A binder for this DUF4183 domain-containing protein from Bacillales had to reconcile two kinds of chemistry. The strands of the site exposed aromatic and aliphatic side chains beside an arginine and a glutamate, while a neighbouring loop offered polar groups and backbone atoms. The problem was to cover the nonpolar surface without leaving those charged and polar groups stranded.

The target sequence was: MPLSIININVNVTGSSTRFFNILATTLTVADGTTIPATAFLNDSGVAATTFPIVTNGYYNFYVNGVLQEGDSYTISASELTFNTVTGLISAGTPLVVEAVEFVTTT

The starting binder, a nanobody of 117 residues, was: EVQLVESGGGLVQPGGSLTLSCAASGFTSDIILMAWYRQAPGKKRELVAYIFRGGRTFYMKSVKGRFTISRDNAKNSVYLQMNSLRAEDTAVYYCAAFERESFALYWGQGTLVTVSS

Modelled complex:
Amino acid sequence: MPLSIININVNVTGSSTRFFNILATTLTVADGTTIPATAFLNDSGVAATTFPIVTNGYYNFYVNGVLQEGDSYTISASELTFNTVTGLISAGTPLVVEAVEFVTTT
Amino acid sequence: EVQLVESGGGLVQPGGSLTLSCAASGFTSDIILMAWYRQAPGKKRELVAYIFRGGRTFYMKSVKGRFTISRDNAKNSVYLQMNSLRAEDTAVYYCAAFERESFALYWGQGTLVTVSS
Repeated sequence: MPLSIININVNVTGSSTRFFNILATTLTVADGTTIPATAFLNDSGVAATTFPIVTNGYYNFYVNGVLQEGDSYTISASELTFNTVTGLISAGTPLVVEAVEFVTTT
Repeated sequence: EVQLVESGGGLVQPGGSLTLSCAASGFTSDIILMAWYRQAPGKKRELVAYIFRGGRTFYMKSVKGRFTISRDNAKNSVYLQMNSLRAEDTAVYYCAAFERESFALYWGQGTLVTVSS
């Protein structure tokens, strides 16, 4: 089978959607602790119903502006879940979920 | 440069009132949320109230009904009307803001409120 060179033209558009939760009370974190998507507000201050599902991209999670290690949490449409971490997050701490989605077109 | 400048702090008797103001400048995108935090001597900083650009508010339980947060989006300013002040409200009050394109709060330098007879 002969080798051939394929010419591929790709356009990539990225978007970032952010969700904000400033904790009203101190959160005790253990493995499997969850925060529902409805506890987060979008840019307009409206409560989220779900987190967007990211098919080509990733999520980031920030605690007081500090990006969290990717294995320490999971994001589903309904909730953020903490994995294998323990501790306290003080009341007044801002939490941010960022959904980054890439759309490729040819 | 980004700046948050608080004013209006001072000495007041119990039961008195104060209005705190904070003017924001140097931001290059919308300020999504503005907030007041406070820190009493020997205590950790705590959220007092916040207000979103669209007007949604939150108050900590101990100040709800006594404090009112408001903002003027055209001036990028936030205000805290503090009524029925108590000794436990004595603290340095900090203005804070979330800009759309950031993931952390920006902080002011603080203004001291002392409630004492």

Numbering ran sequentially along each chain, with no antibody scheme applied. All structures were predicted, and effects on binding were computed from them rather than measured. In the starting model, binder residues L33, L47 and Y50 gathered around target I22, while binder I32, F52 and F98 surrounded target F20. Framework Y37 hydrogen-bonded to the backbone of target G92. Each step was made on the current lead, the best design up to that point, and compared with it.

The first step, Y50A/F103M, greatly worsened predicted binding. Binder Y50 had rested on target I22, and F103 in CDR3 had lain against target R18, Y62, V96 and E98, with a backbone hydrogen bond to G65. With both rings removed, the binder could not be placed reliably, and neither edit could be blamed alone.

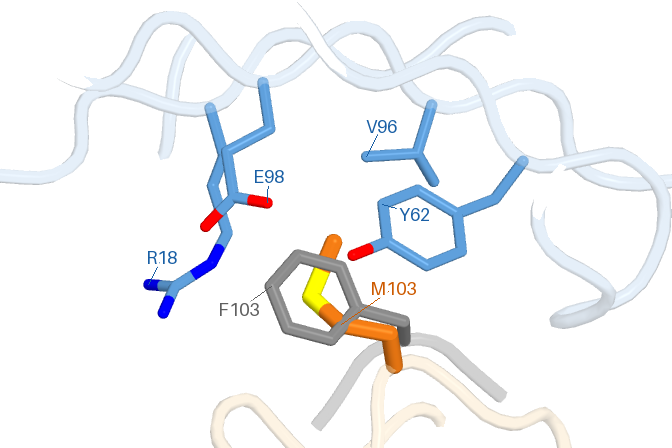
F103M is shown with the old side chain in gray, the new one in orange, and target R18, Y62, V96 and E98 in blue. Dashes in these pictures mark polar contacts in a single prediction; the text follows the consensus of the predictions, so the two can differ.

Modelled binding after F52L/R100L was far worse than that of the current lead. Binder F52 had touched target F20, L41 and G45, while binder R100 had formed a salt bridge with target D43 and a backbone hydrogen bond to R18. A ring and a charge were lost together, and no dependable complex emerged.

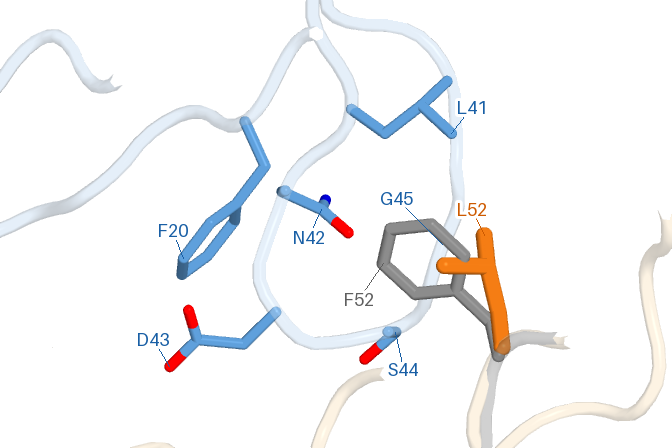
F52L is overlaid on the earlier design's pose, beside target F20 and L41 to G45.

With G54T engineered into CDR2, the target was predicted to find the binder a tighter partner. The glycine had made no stable contact, whereas threonine lay against target S44 and hydrogen-bonded to its backbone. Binder F52 also gained contact with target D43 and S44, although binder R56 left target L41. A small polar side chain plausibly secured CDR2 against this loop, and G54T entered the current lead.

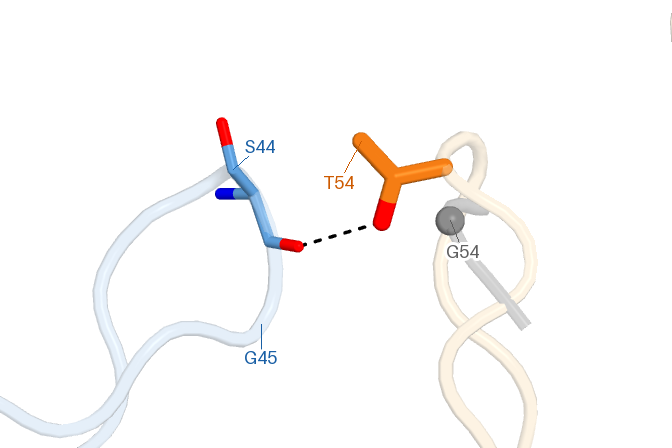
G54T is shown with target S44 and G45.

The expected affinity of T54S/F103W was severely compromised. Serine kept the hydroxyl of T54, the partner of target S44, but lacked its methyl group. Tryptophan enlarged the ring that had met target R18, Y62 and E98. The predicted arrangement was too uncertain to distinguish lost packing from crowding.

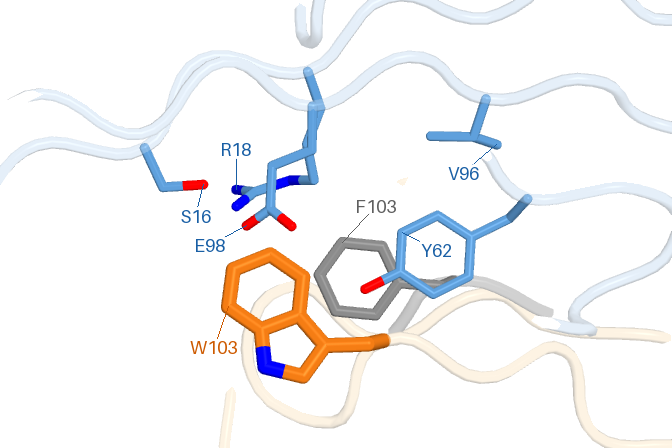
F103W is shown among target S16, R18, Y62, V96 and E98.

For the F98L/F103D variant, the modelled interface bound far worse. Binder F98 had spanned target F20, P94 and V96, but leucine reached only F20. Aspartate at 103 formed a salt bridge with target R18, touched Y62 and made a backbone hydrogen bond to G65, but no longer met E98. The new ion pair apparently could not make up for the lost nonpolar packing.

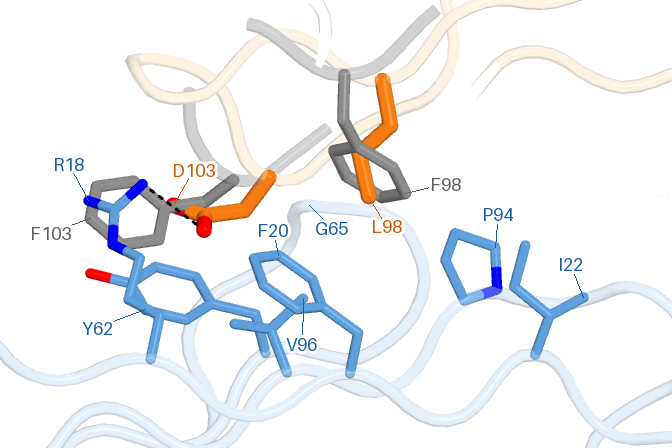
F103D and F98L are shown with target residues including R18, F20, Y62, P94 and V96.

The consequence of F52Y/F98W was a steep fall in predicted binding. Tyrosine at 52 retained target L41 and G45 but lost D43 and S44, and tryptophan at 98 retained only target F20. Binder T54 also lost its hold on target S44, despite gains elsewhere by binder L33, R56 and F58. Both replacements were aromatic, which suggested that exact shape mattered at one position or both.

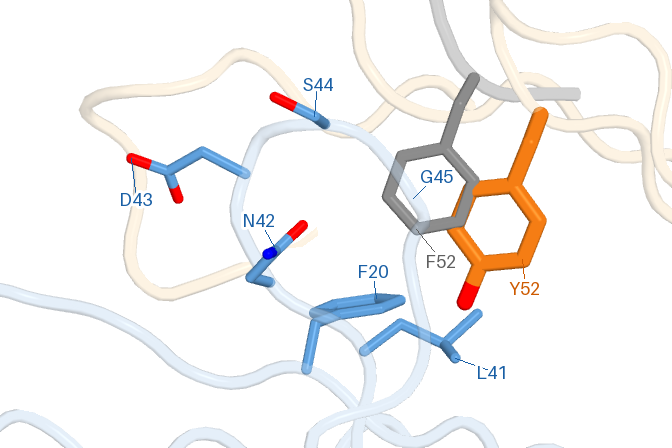
F52Y is shown beside target F20 and the loop from L41 to G45.

After Y50L, computed binding was much poorer than that of the current lead. The tyrosine had covered target I22, and although leucine is ordinarily a reasonable neighbour for isoleucine, the variant found no trustworthy position. This single edit implied that hydrophobicity was insufficient at 50, where the ring's reach, flat face or hydroxyl might be needed.

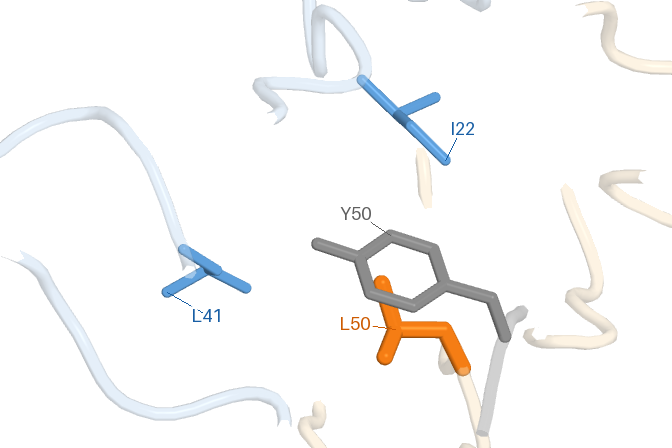
Y50L is shown with target I22 and L41.

A binder carrying T54Q/A104L was predicted to be a far looser partner. Glutamine lengthened the side chain that had bonded to the backbone of target S44, and leucine replaced an alanine that only grazed target G65. Either could have been too bulky, but there was no reliable model in which to check.

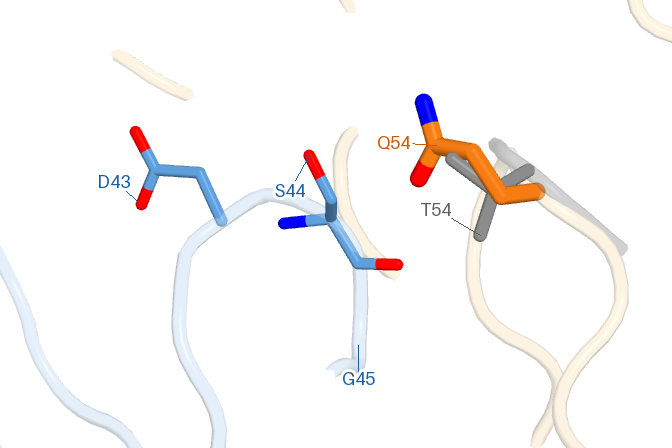
T54Q is shown with target D43, S44 and G45.

For R56K, predicted affinity improved. The arginine had lain against target G45 and V46, and lysine kept only G45, while binder F103 regained target V96. Lysine preserved the positive charge with a smaller end group that may have fitted the loop more easily, though the contacts did not clearly explain the gain. The current lead now carried G54T/R56K.

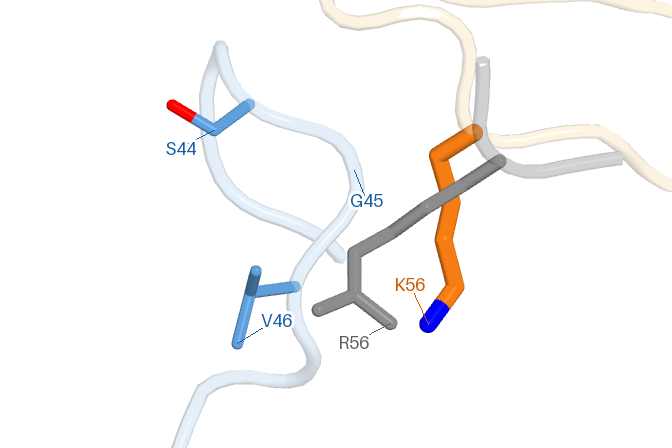
R56K is shown with target S44, G45 and V46.

The F52T variant was modelled as binding much worse. Binder F52 had stretched across target L41, D43, S44 and G45, a span that a short, branched threonine could hardly cover. The variant had no well-defined placement, consistent with the phenyl ring supporting CDR2 on the loop.

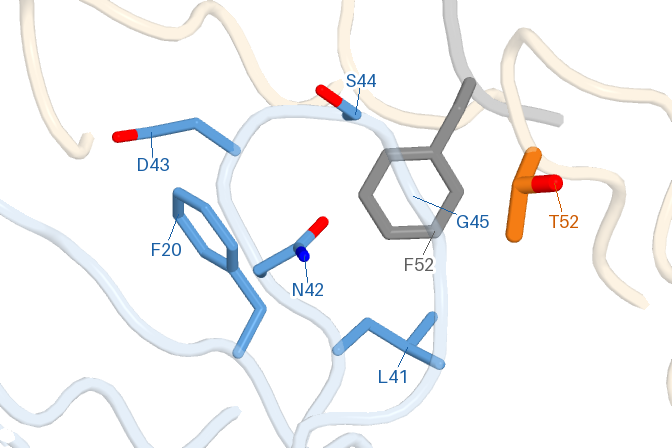
F52T is shown against target F20 and L41 to G45.

With L105D, predicted binding worsened sharply. Leucine had rested on target P94, whereas aspartate made no lasting contact and the binder shifted. Binder F98 and F103 both lost target V96, and F103 lost its backbone hydrogen bond to target G65. A carboxylate, which is costly to strip of water, probably suited the nonpolar proline ring poorly.

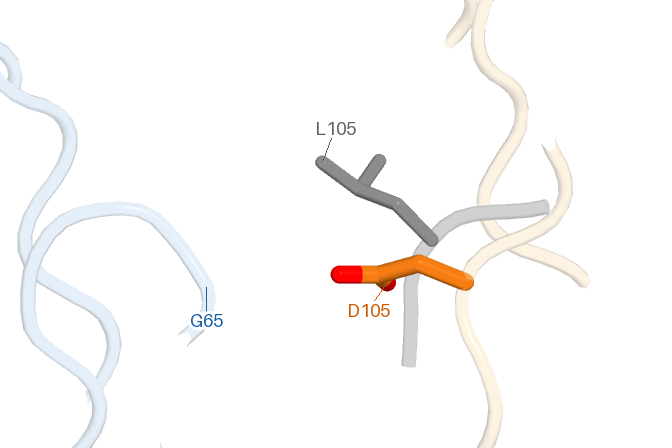
L105D is shown with target G65, with the old binder overlaid on the new pose.

Expected binding after A104K fell far below that of the current lead. Alanine and lysine alike only brushed target G65, so the contacts offered no explanation. A long, charged side chain may have disturbed the conformation of CDR3.

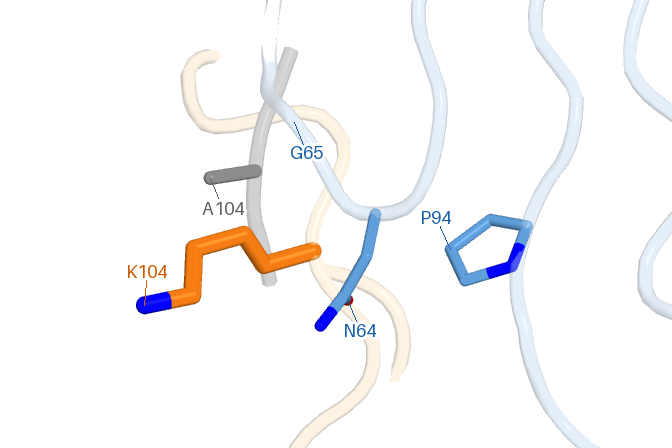
A104K is shown near target N64, G65 and P94.

Introducing F52L/F103H made the binder a much looser partner in the prediction. The edits replaced both the ring lying along target L41 to G45 and the ring against target R18, Y62, V96 and E98. Leucine offered less surface and histidine more polarity, but their effects could not be separated, and the complex was poorly defined.

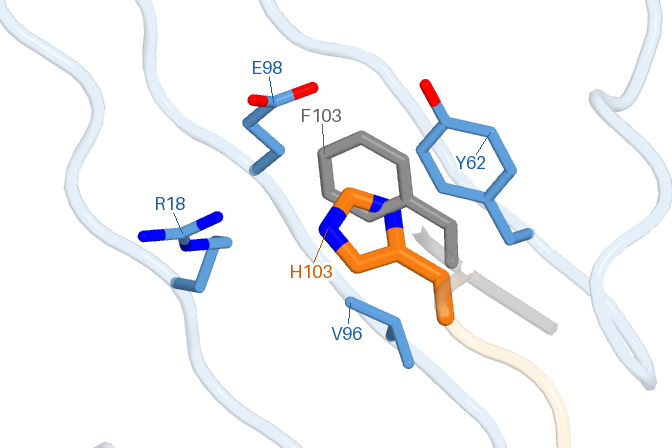
F103H is shown among target R18, Y62, V96 and E98.

Computed affinity for F98H/R100D was heavily compromised. Histidine brought polarity to a position facing target F20, P94 and V96. Binder R100 had paired with target D43 while lying close to the like charge of R18, so aspartate might have exchanged one repulsion for another. No credible arrangement was obtained to test either idea.

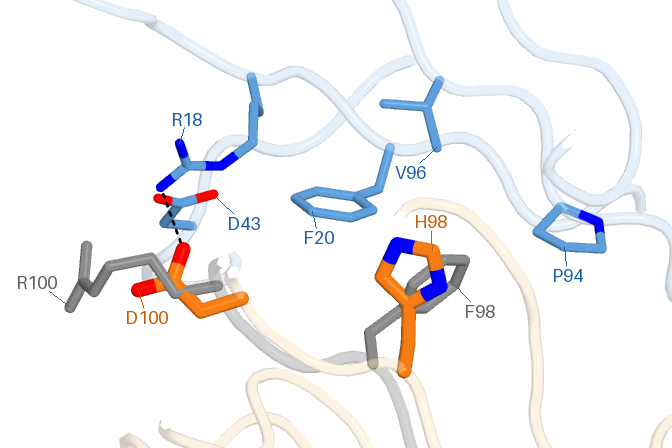
F98H and R100D are shown with target R18, F20, D43, P94 and V96.

For the F58T variant, the predicted interface bound worse. Binder F58 had leaned on target L41, whereas threonine found no consistent partner, and binder F103 also lost target V96. The penalty was plain but smaller than that of F52T, suggesting a supporting role for this hydrophobic contact.

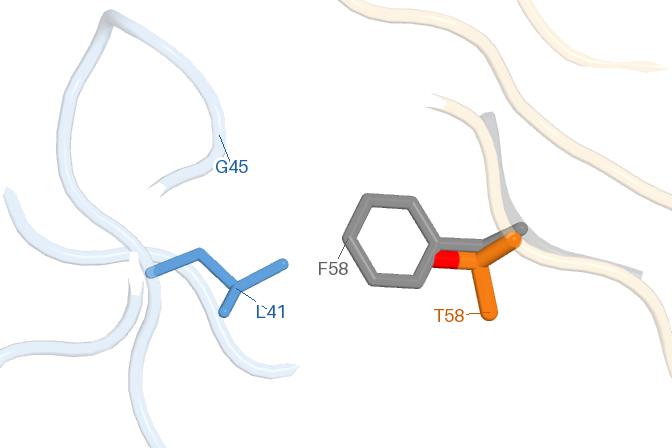
F58T is shown with target L41 and G45.

The T54I/R100S step greatly weakened modelled binding. Isoleucine kept the branching of T54 but had no hydroxyl to offer the backbone of target S44. Serine lacked the length and charge with which R100 had reached target D43. The binder's placement became uncertain, and the loss could be assigned only to the pair.

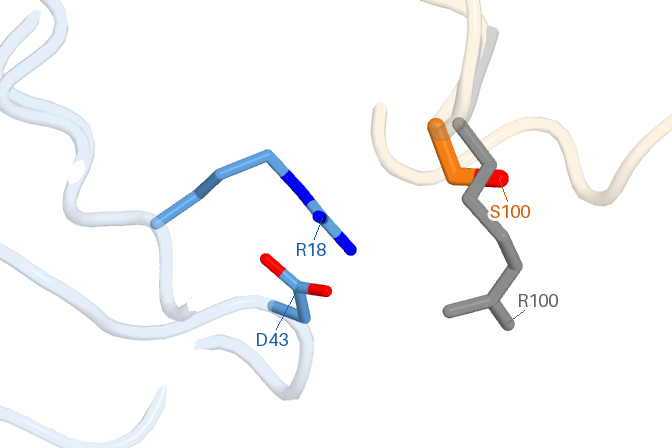
R100S is shown with target R18 and D43.

After F98W, computed binding was far worse than that of the current lead. Tryptophan kept the phenylalanine's contacts with target F20 and V96 but gave up P94. Elsewhere, binder F58 left target L41, binder M60 left target A24, and binder F103 lost its backbone hydrogen bond to target G65. The larger ring may have displaced the binder enough to loosen distant contacts, and it could have accounted for much of the earlier loss with F52Y/F98W.

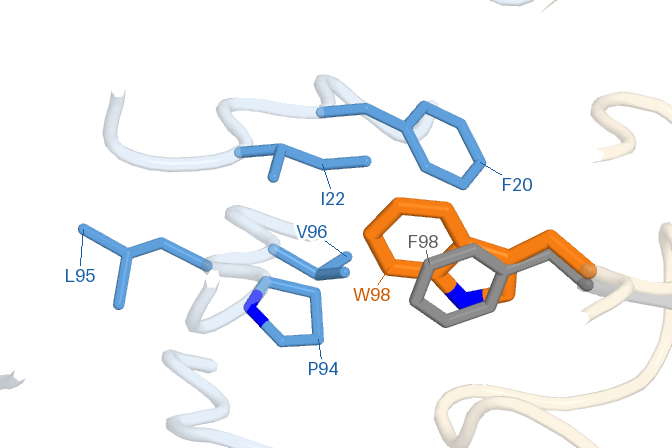
F98W is shown with target F20, I22, P94, L95 and V96.

With I32T, the target was predicted to find the binder an essentially unchanged partner. In CDR1, threonine preserved the isoleucine's contacts with target F20 and D43 and added a hydrogen bond to R18. That bond may merely have repaid the cost of burying a hydroxyl, and the edit was not carried forward.

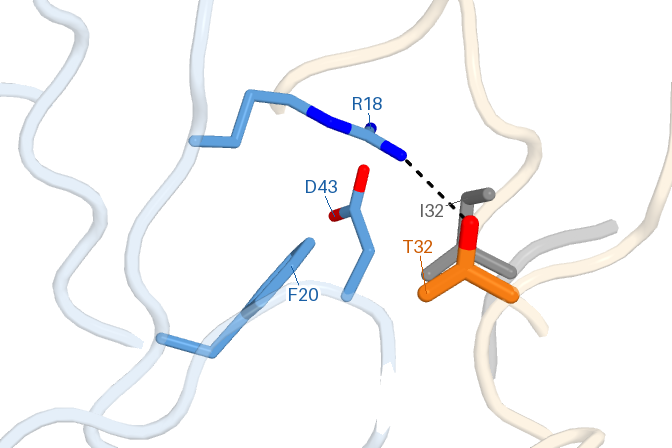
I32T is shown with target R18, F20 and D43.

Expected affinity for F103M/L105F improved. Methionine at 103 kept target R18, Y62 and E98 but lost V96 and the backbone hydrogen bond to G65, while phenylalanine at 105 took the leucine's place on target P94. Binder I32 and F98 gained target R18, and binder F52 gained target F20. Against this, binder F98 left target P94 and V96, and binder R100 lost its salt bridge with target D43. A flexible chain at 103 and a ring over the proline may have let the binder settle around target R18 and F20, but neither edit could be credited alone. Both entered the current lead.

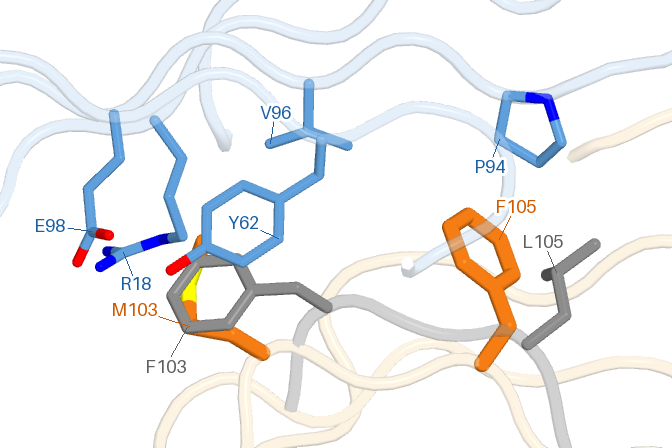
F103M and L105F are shown with target R18, Y62, P94, V96 and E98.

The best design overall carried G54T/R56K/F103M/L105F. Its interface was modelled with confidence, and it was predicted to bind far better than the starting nanobody.

Its sequence was: EVQLVESGGGLVQPGGSLTLSCAASGFTSDIILMAWYRQAPGKKRELVAYIFRTGKTFYMKSVKGRFTISRDNAKNSVYLQMNSLRAEDTAVYYCAAFERESMAFYWGQGTLVTVSS

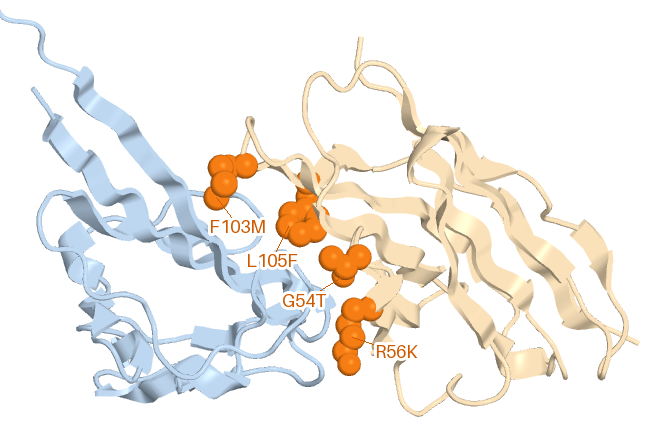
The whole final complex is shown with the target in pale blue, the binder in pale orange and the side chains of G54T/R56K/F103M/L105F as orange spheres.

Taken together, the predictions favored a binder with a closely fitted aromatic core: Y50 on target I22, F52 between target F20 and the loop from L41 to G45, and F98 on target F20, supported by binder F58 on target L41. Along that loop they favored threonine at binder position 54, bonded to the backbone of target S44, and lysine over arginine at 56. In CDR3 they preferred nonpolar side chains at 103 and 105, best of all methionine against target R18, Y62 and E98 paired with phenylalanine on target P94. Binder position 32 accepted isoleucine or threonine. Every variant lacking binder R100 fared badly, but each carried a second edit, so the need for arginine remained unproven. The predictions argued against replacing the rings at 50, 52 or 58 with smaller side chains, enlarging 98 to tryptophan, or placing lysine at 104 or aspartate at 105.